Shaping a nanobody against a Pumilibacter ribosomal protein

The target is an L7Ae/L30e/S12e/Gadd45 family ribosomal protein from Pumilibacter, or possibly one domain of it.

Target sequence: MRRDKAETLIGFAVKAAKTVFGADTLERAKTRYYVIIVCKTASGNTLKKITEIAAQKKTPVIVAENELQYTVGRKNCKVIAITDRQMSEAIMDNLGENYHLINSEVM

Starting nanobody: EVQLVESGGGLVQAGESLRLSCAASGSLEYLLIMGWYRQPPGKQREGVAAIWSTGSTKYAESVKGRFAISKANAKNTVYLQMNSLRPEDTAVYYCKVEGVKGTYWGQGTQVTVSS

The predicted pose of the binder on its target:
């Protein structure tokens, strides 16, 4: 059994209440968020909405190959945003093979 | 699926300009970032310029002030205007697009700058 470090860190953010769940909630939220994590299995409408939100807020996006519901302990969760800058940076710096950061690598 | 068609490469003299184009087609509503990368002879591929869907841009330090990235949203096309070209800019230039459904690369276009 292999544990992904990013999954552990996401779990910490959930326990610390530094998260927002779901695309509709993210769209309405006034809280700053620093990374959005979306399952690749999310609906086309959800993926389109996340694309629009991320572009407007200039927020990095991580695409998860695995279902988030087990990592966050929340049934049918396809989208989560992290509202703490340091936790977000730690997650992005520790991505395993099942998590893909959509970002420019231009210096 | 997304297809990318690059154009505009060629052979030029130092100090001259070129404009690269990358036209994207297919399922484009999921794209976040478009950019240009280059691979100089015998070196690793490196980022050159990127533009977010909002119009925000980022440049490699070596090209700032000389290169400009822009996009024509109606045509789903990104451009790289390359001014004051130097022999060190010689490389294969690749268009890259990134979105929530995947990452896509063009096949590359050669830019050669002679002294």
């Amino acid at each position: 059994m292999r544990r992904d470090k990013a999954e552990t860190l996401i779990g910490f953010a959930v326990k610390a209440a530094k998260t927002v769940f779901g695309a509709d909630t993210l769209e309405r939220a006034k809280t700053r968020y620093y990374v959005i994590i979306v399952c690749k299995t999310a609906s086309g409408n959800t993926l389109k909405k996340i694309t629009e939100i991320a572009a407007q807020k200039k927020t990095p996006v991580i695409v998860a190959e695995n279902e988030l519901q087990y990592t966050v302990g929340r049934k049918n969760c396809k989208v989560i945003a992290i509202t703490d800058r340091q936790m977000s940076e730690a997650i992005m710096d520790n991505l395993g093979e099942n998590y893909h950061l959509i970002n420019s690598e231009v210096m | 699926e997304v297809q990318l068609v690059e154009s505009g490469g060629g052979l030029v003299q130092a100090g001259e300009s070129l404009r690269l184009s990358c036209a994207a087609s297919g399922s484009l509503e999921y794209l976040l970032i478009m950019g240009w990368y280059r691979q100089p002879p015998g070196k690793q591929r490196e980022g050159v310029a990127a533009i977010w869907s909002t119009g925000s841009t980022k440049y490699a330090e070596s090209v700032k002030g000389r290169f400009a990235i822009s996009k024509a949203n109606a045509k789903n096309t990104v451009y790289l205007q390359m001014n004051s070209l130097r022999p060190e800019d010689t490389a294969v230039y690749y268009c890259k697009v990134e979105g929530v459904k995947g990452t896509y690369w063009g096949q590359g276009t050669q830019v050669t700058v002679s002294s």

Numbering runs sequentially along each chain, with no antibody scheme. All structures and effects on binding are computed predictions, not measurements.

The starting binder rests CDR1 against a target helix spanning G44 to A55. CDR2 reaches the end of that helix and the target's C-terminal tail, which the framework also touches, while CDR3 lies by target L47 and I102. Each variant carries one mutation and is compared with the incumbent, the best design so far.

Suppose L to G at position 32 is introduced, removing a CDR1 side chain that packs against target T51, A54, A55 and V61. What happens to binding?

Result: It is predicted to weaken greatly. No reliable pose emerges, probably because glycine leaves this largely nonpolar patch uncovered.

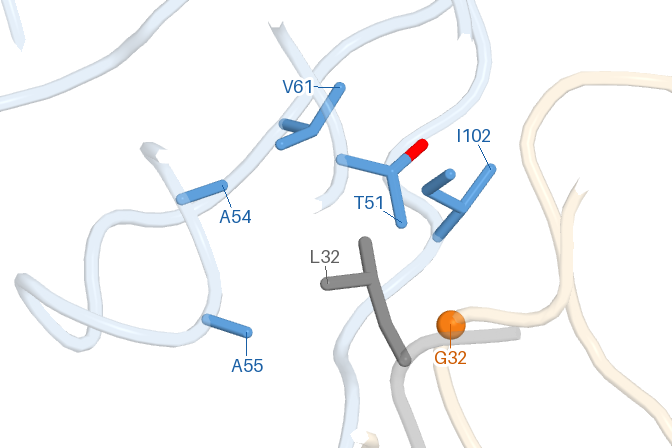
L to G at position 32 beside target T51, A54, A55, V61 and I102, with the old side chain gray, the new residue orange and the target blue. Only one of the repeated predictions is pictured each time, with dashes for its possible hydrogen bonds; the text follows the consensus of the predictions, so the two can differ.

Does L to F at position 32, putting a ring in place of that same leucine, compromise binding relative to the incumbent?

Result: Yes, predicted binding falls, and the pose is uncertain. Phenylalanine is hydrophobic too, so its bulk or flat shape may be the obstacle.

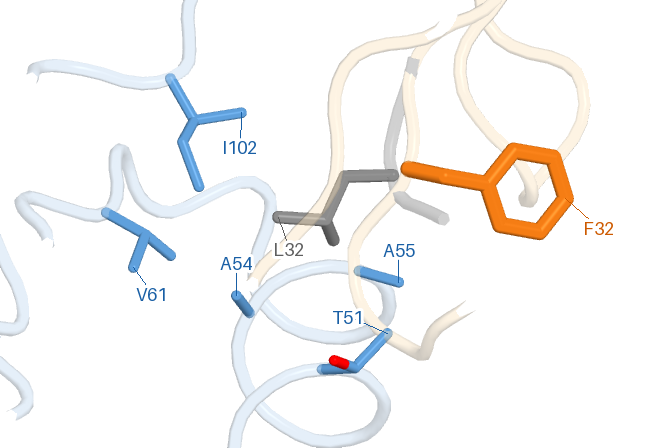
L to F at position 32, overlaid on the earlier pose near target T51, A54, A55 and V61.

Would L to A at position 32, leaving only a methyl for those four target residues, loosen the binder's hold?

Result: Yes, the modelled hold is much weaker, with no dependable pose. With smaller and larger replacements both losing, the patch seems to suit leucine's size and shape.

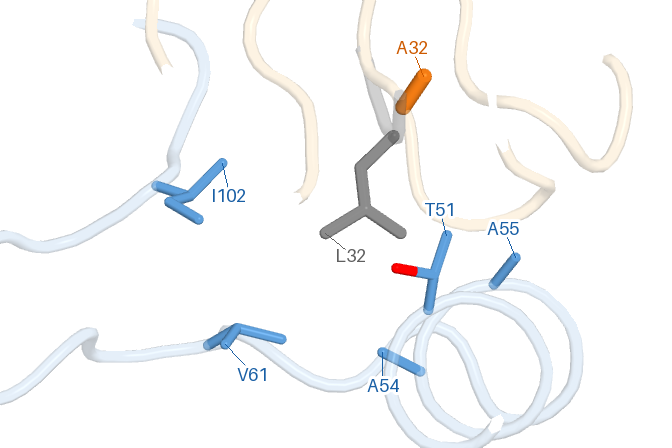
L to A at position 32, overlaid on the earlier pose near target T51, A54, A55 and V61.

How does Y to R at position 30 affect the favourability of binding? This CDR1 tyrosine lies against target G44, L47 and K48.

Result: Computed favourability drops sharply, and the binder cannot be placed with confidence. A ring can lie flat where glycine leaves a helix exposed, whereas arginine likely packs less well and brings positive charge near target K48.

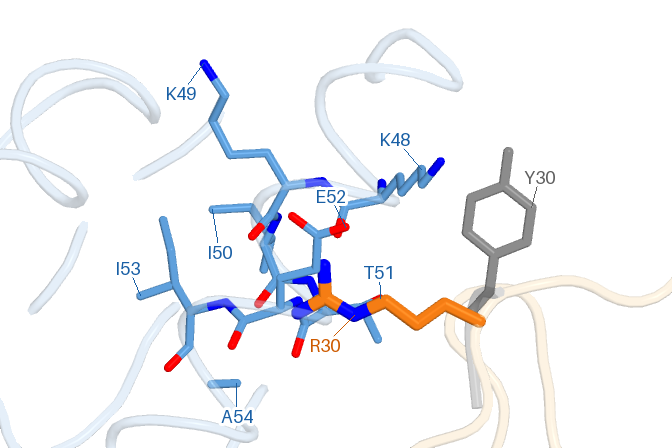
Y to R at position 30, overlaid on the earlier pose along target K48 to A54.

Suppose CDR3 receives E to D at position 98, where glutamate only grazes target L101, I102 and N103. What happens?

Result: Binding likely improves, and this variant becomes the incumbent. D98 packs against target I102, while binder I33 loses contact with target S104. The charge is unchanged, so the shorter side chain may simply fit better.

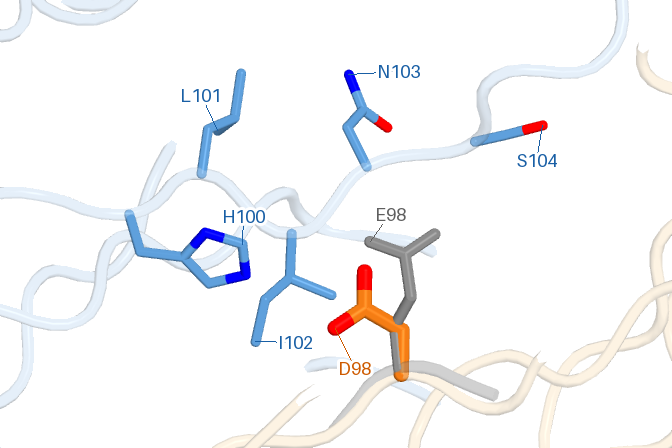
E to D at position 98, with target H100 to S104.

Does V to L at position 100 compromise binding? In the incumbent, this CDR3 valine packs against target L47.

Result: No, it is a predicted improvement and is carried forward. L100 touches target L47, I50, T51, V61 and V63, suggesting that its extra reach fills a hydrophobic hollow between helix and strand. Binder T57 also gains a backbone hydrogen bond to target K58, although binder L32 loses target I102.

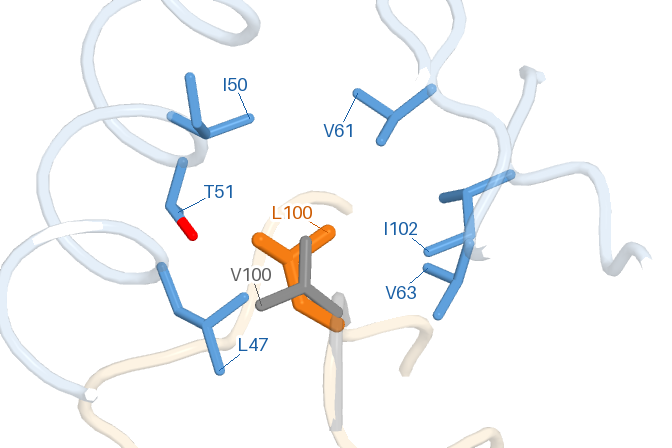
V to L at position 100, among target L47, I50, T51, V61, V63 and I102.

Would S to Y at position 56, replacing a CDR2 serine that just brushes target K58, loosen the hold?

Result: Yes, it is expected to loosen greatly. Y56 packs on target A55, but binder W52 and T57 lose their contacts with target K58, and the binder's own K58 loses its hydrogen bond to the target V106 backbone. The ring probably pushes CDR2 out of place.

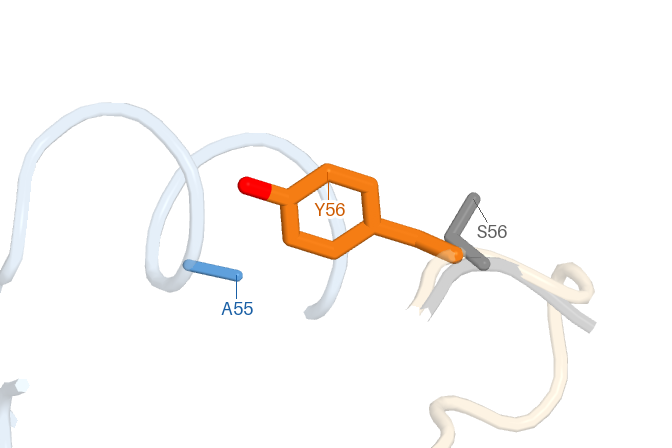
S to Y at position 56 near target A55, with the old binder overlaid on the new pose.

How does S to Q at position 56, the same serine at the edge of target K58, affect favourability?

Result: It goes down in the prediction, less steeply than with tyrosine. Q56 packs against and hydrogen bonds to target K58, and binder L32 gains target V61 and I102, yet binder T57's backbone bond again disappears. A small residue may let this loop sit best.

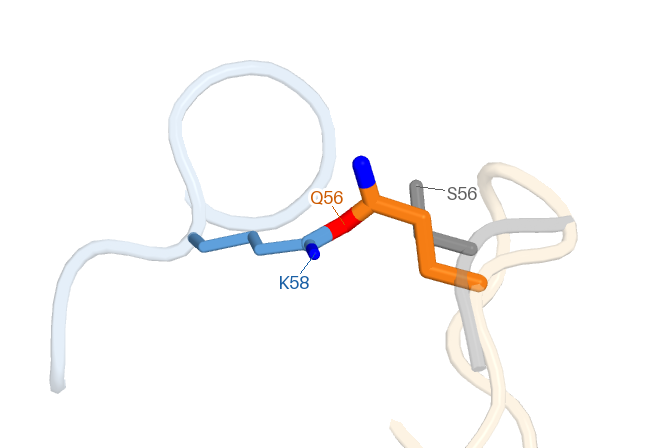
S to Q at position 56, next to target K58.

Suppose L to S at position 100 replaces the leucine that contacts target L47, I50, T51, V61 and V63. What follows?

Result: Binding would probably be far weaker, and no convincing pose is found. Small, polar serine presumably leaves the hollow unfilled.

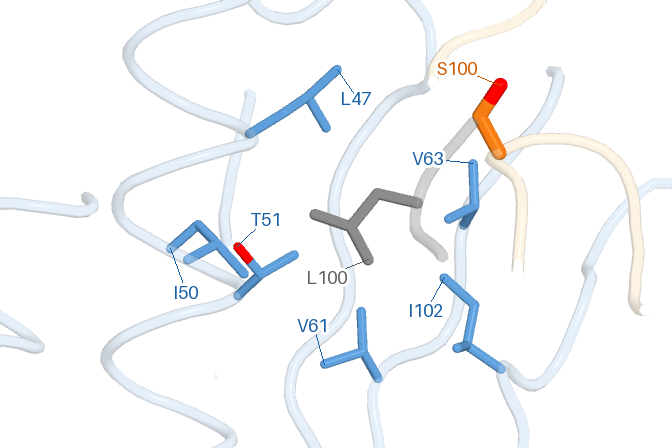
L to S at position 100, with target L47, I50, T51, V61 and V63.

Does L to R at position 100, offering those five target residues a long, charged side chain, compromise binding?

Result: Yes, severely in the prediction, again without a trustworthy pose. Length alone seems insufficient, and burying a charge among nonpolar groups is likely costly.

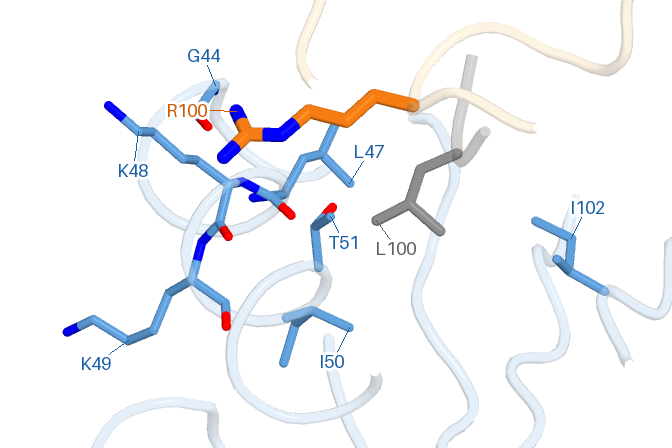
L to R at position 100, overlaid on the earlier pose near target G44, L47, I50, T51 and I102.

Would G to S at position 99, where CDR3 lightly touches target I102, loosen the hold?

Result: No, the predicted hold tightens, making this variant the incumbent. S99 is still only in slight contact with target I102, but binder L32 regains target V61 and I102. The effect may be indirect, with serine steadying a loop that glycine leaves flexible.

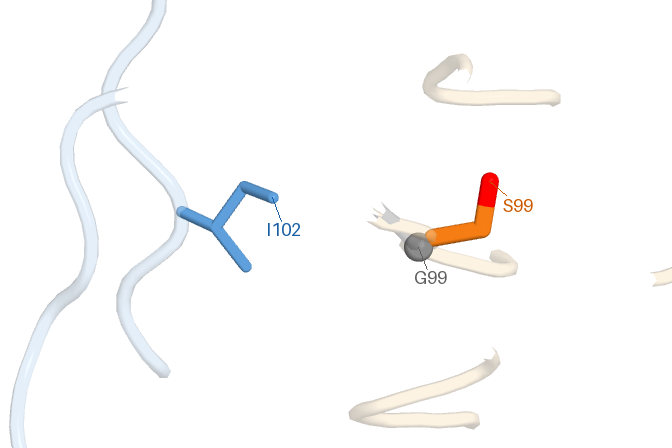
G to S at position 99, near target I102.

How does K to E at position 58 affect favourability? This binder lysine in CDR2 packs on target V106 and hydrogen bonds to its backbone.

Result: Computed favourability is about the same, so the incumbent stays. E58 forms a salt bridge with target K58 and a hydrogen bond to target S104, and binder Y37, S56 and L100 gain contacts. However, the V106 contacts go, as do binder W52's packing on target S104 and binder T57's backbone bond. Gains and losses appear to cancel.

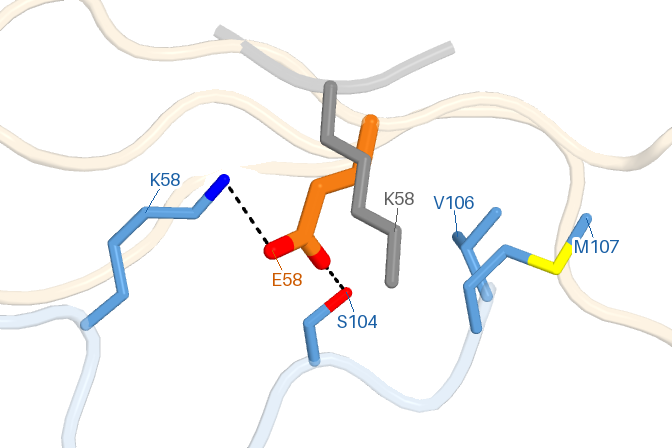
K to E at binder position 58, with target K58, S104, V106 and M107.

Suppose K to L at position 101 replaces a CDR3 lysine that hydrogen bonds to the backbone of target K40. What happens?

Result: Little change is expected, and lysine is retained. L101 only skims target K40 and L47, so the lost bond probably contributes little.

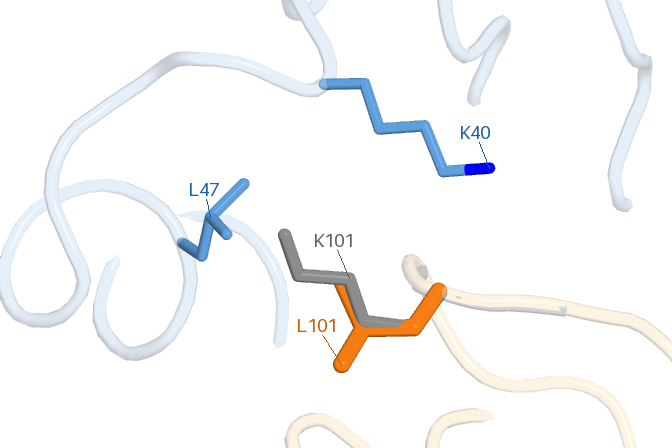
K to L at position 101, near target K40 and L47.

Does L to F at position 32 compromise binding in the present incumbent, whose leucine contacts target T51, A54, A55, V61 and I102?

Result: Yes, predicted binding is far weaker. The pose shifts, F32 makes no lasting target contact, and binder L31 moves onto target T51, V61 and I102. Binder S56 and T57 lose their hydrogen bonds to target K58, and binder L100 loses target I50. The ring apparently cannot take leucine's place without disturbing the interface.

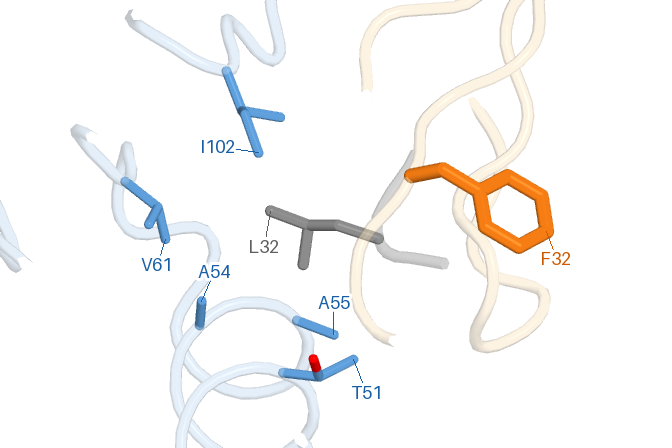
L to F at position 32, with target T51, A54, A55, V61 and I102.

Would L to A at position 31, trimming a CDR1 leucine that grazes target T51, loosen the hold?

Result: Unlikely; the modelled hold stays about the same, and the mutation is not kept. A31 also grazes target T51, and binder K101 gains packing on target L47. In this pose, position 31 seems peripheral.

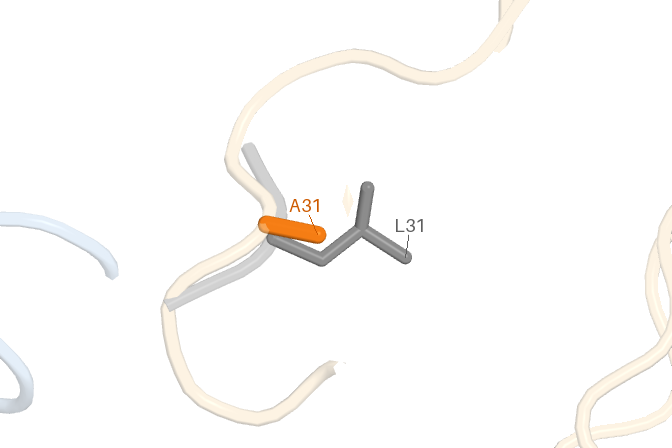
L to A at position 31, with no target residue close enough to draw.

How does I to L at position 33, where CDR1 packs against target N103, affect favourability?

Result: It is essentially unaffected in the prediction, so isoleucine remains. L33 packs on target S104 instead, while binder S56 loses its hydrogen bond to target K58 and binder L100 loses target V61. The contacts do not show why these losses cost so little.

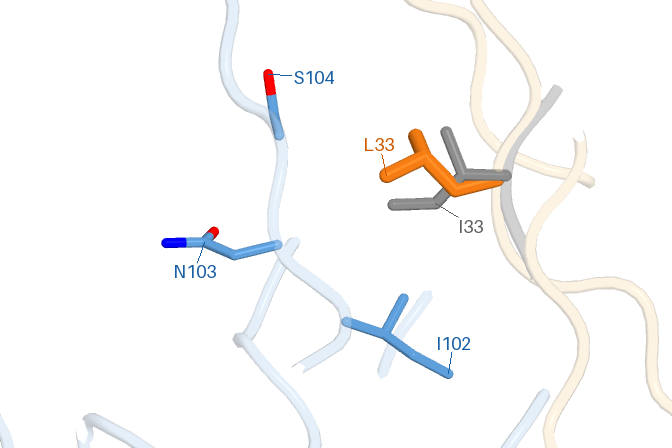
I to L at position 33, beside target I102, N103 and S104.

The best design overall combines E to D at position 98, G to S at position 99 and V to L at position 100. It is predicted to bind far better than the start, with a confidently modelled interface.

Final nanobody: EVQLVESGGGLVQAGESLRLSCAASGSLEYLLIMGWYRQPPGKQREGVAAIWSTGSTKYAESVKGRFAISKANAKNTVYLQMNSLRPEDTAVYYCKVDSLKGTYWGQGTQVTVSS

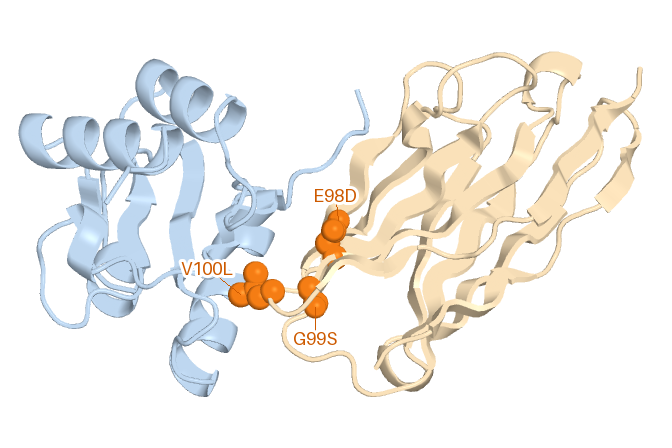
The final complex, with the target pale blue, the binder pale orange and side chains that differ from the start as orange spheres.

What does this target want from a binder? The predictions favor well-fitted hydrophobic packing along its helix and neighbouring strands. Binder positions 30, 32 and 100 appear to carry the interface: tyrosine at 30 over target G44, L47 and K48, leucine at 32 against target T51, A54, A55, V61 and I102, and leucine at 100 among target L47, I50 and V61. In support, they favor aspartate at 98, serine at 99 and a small serine at 56 beside target K58. Binder positions 31, 33, 58 and 101 tolerate the single replacements tried, and even a new salt bridge brings no clear predicted gain. The changes to avoid are shrinking either key leucine, phenylalanine at 32, arginine at 30 or 100, and larger side chains at 56.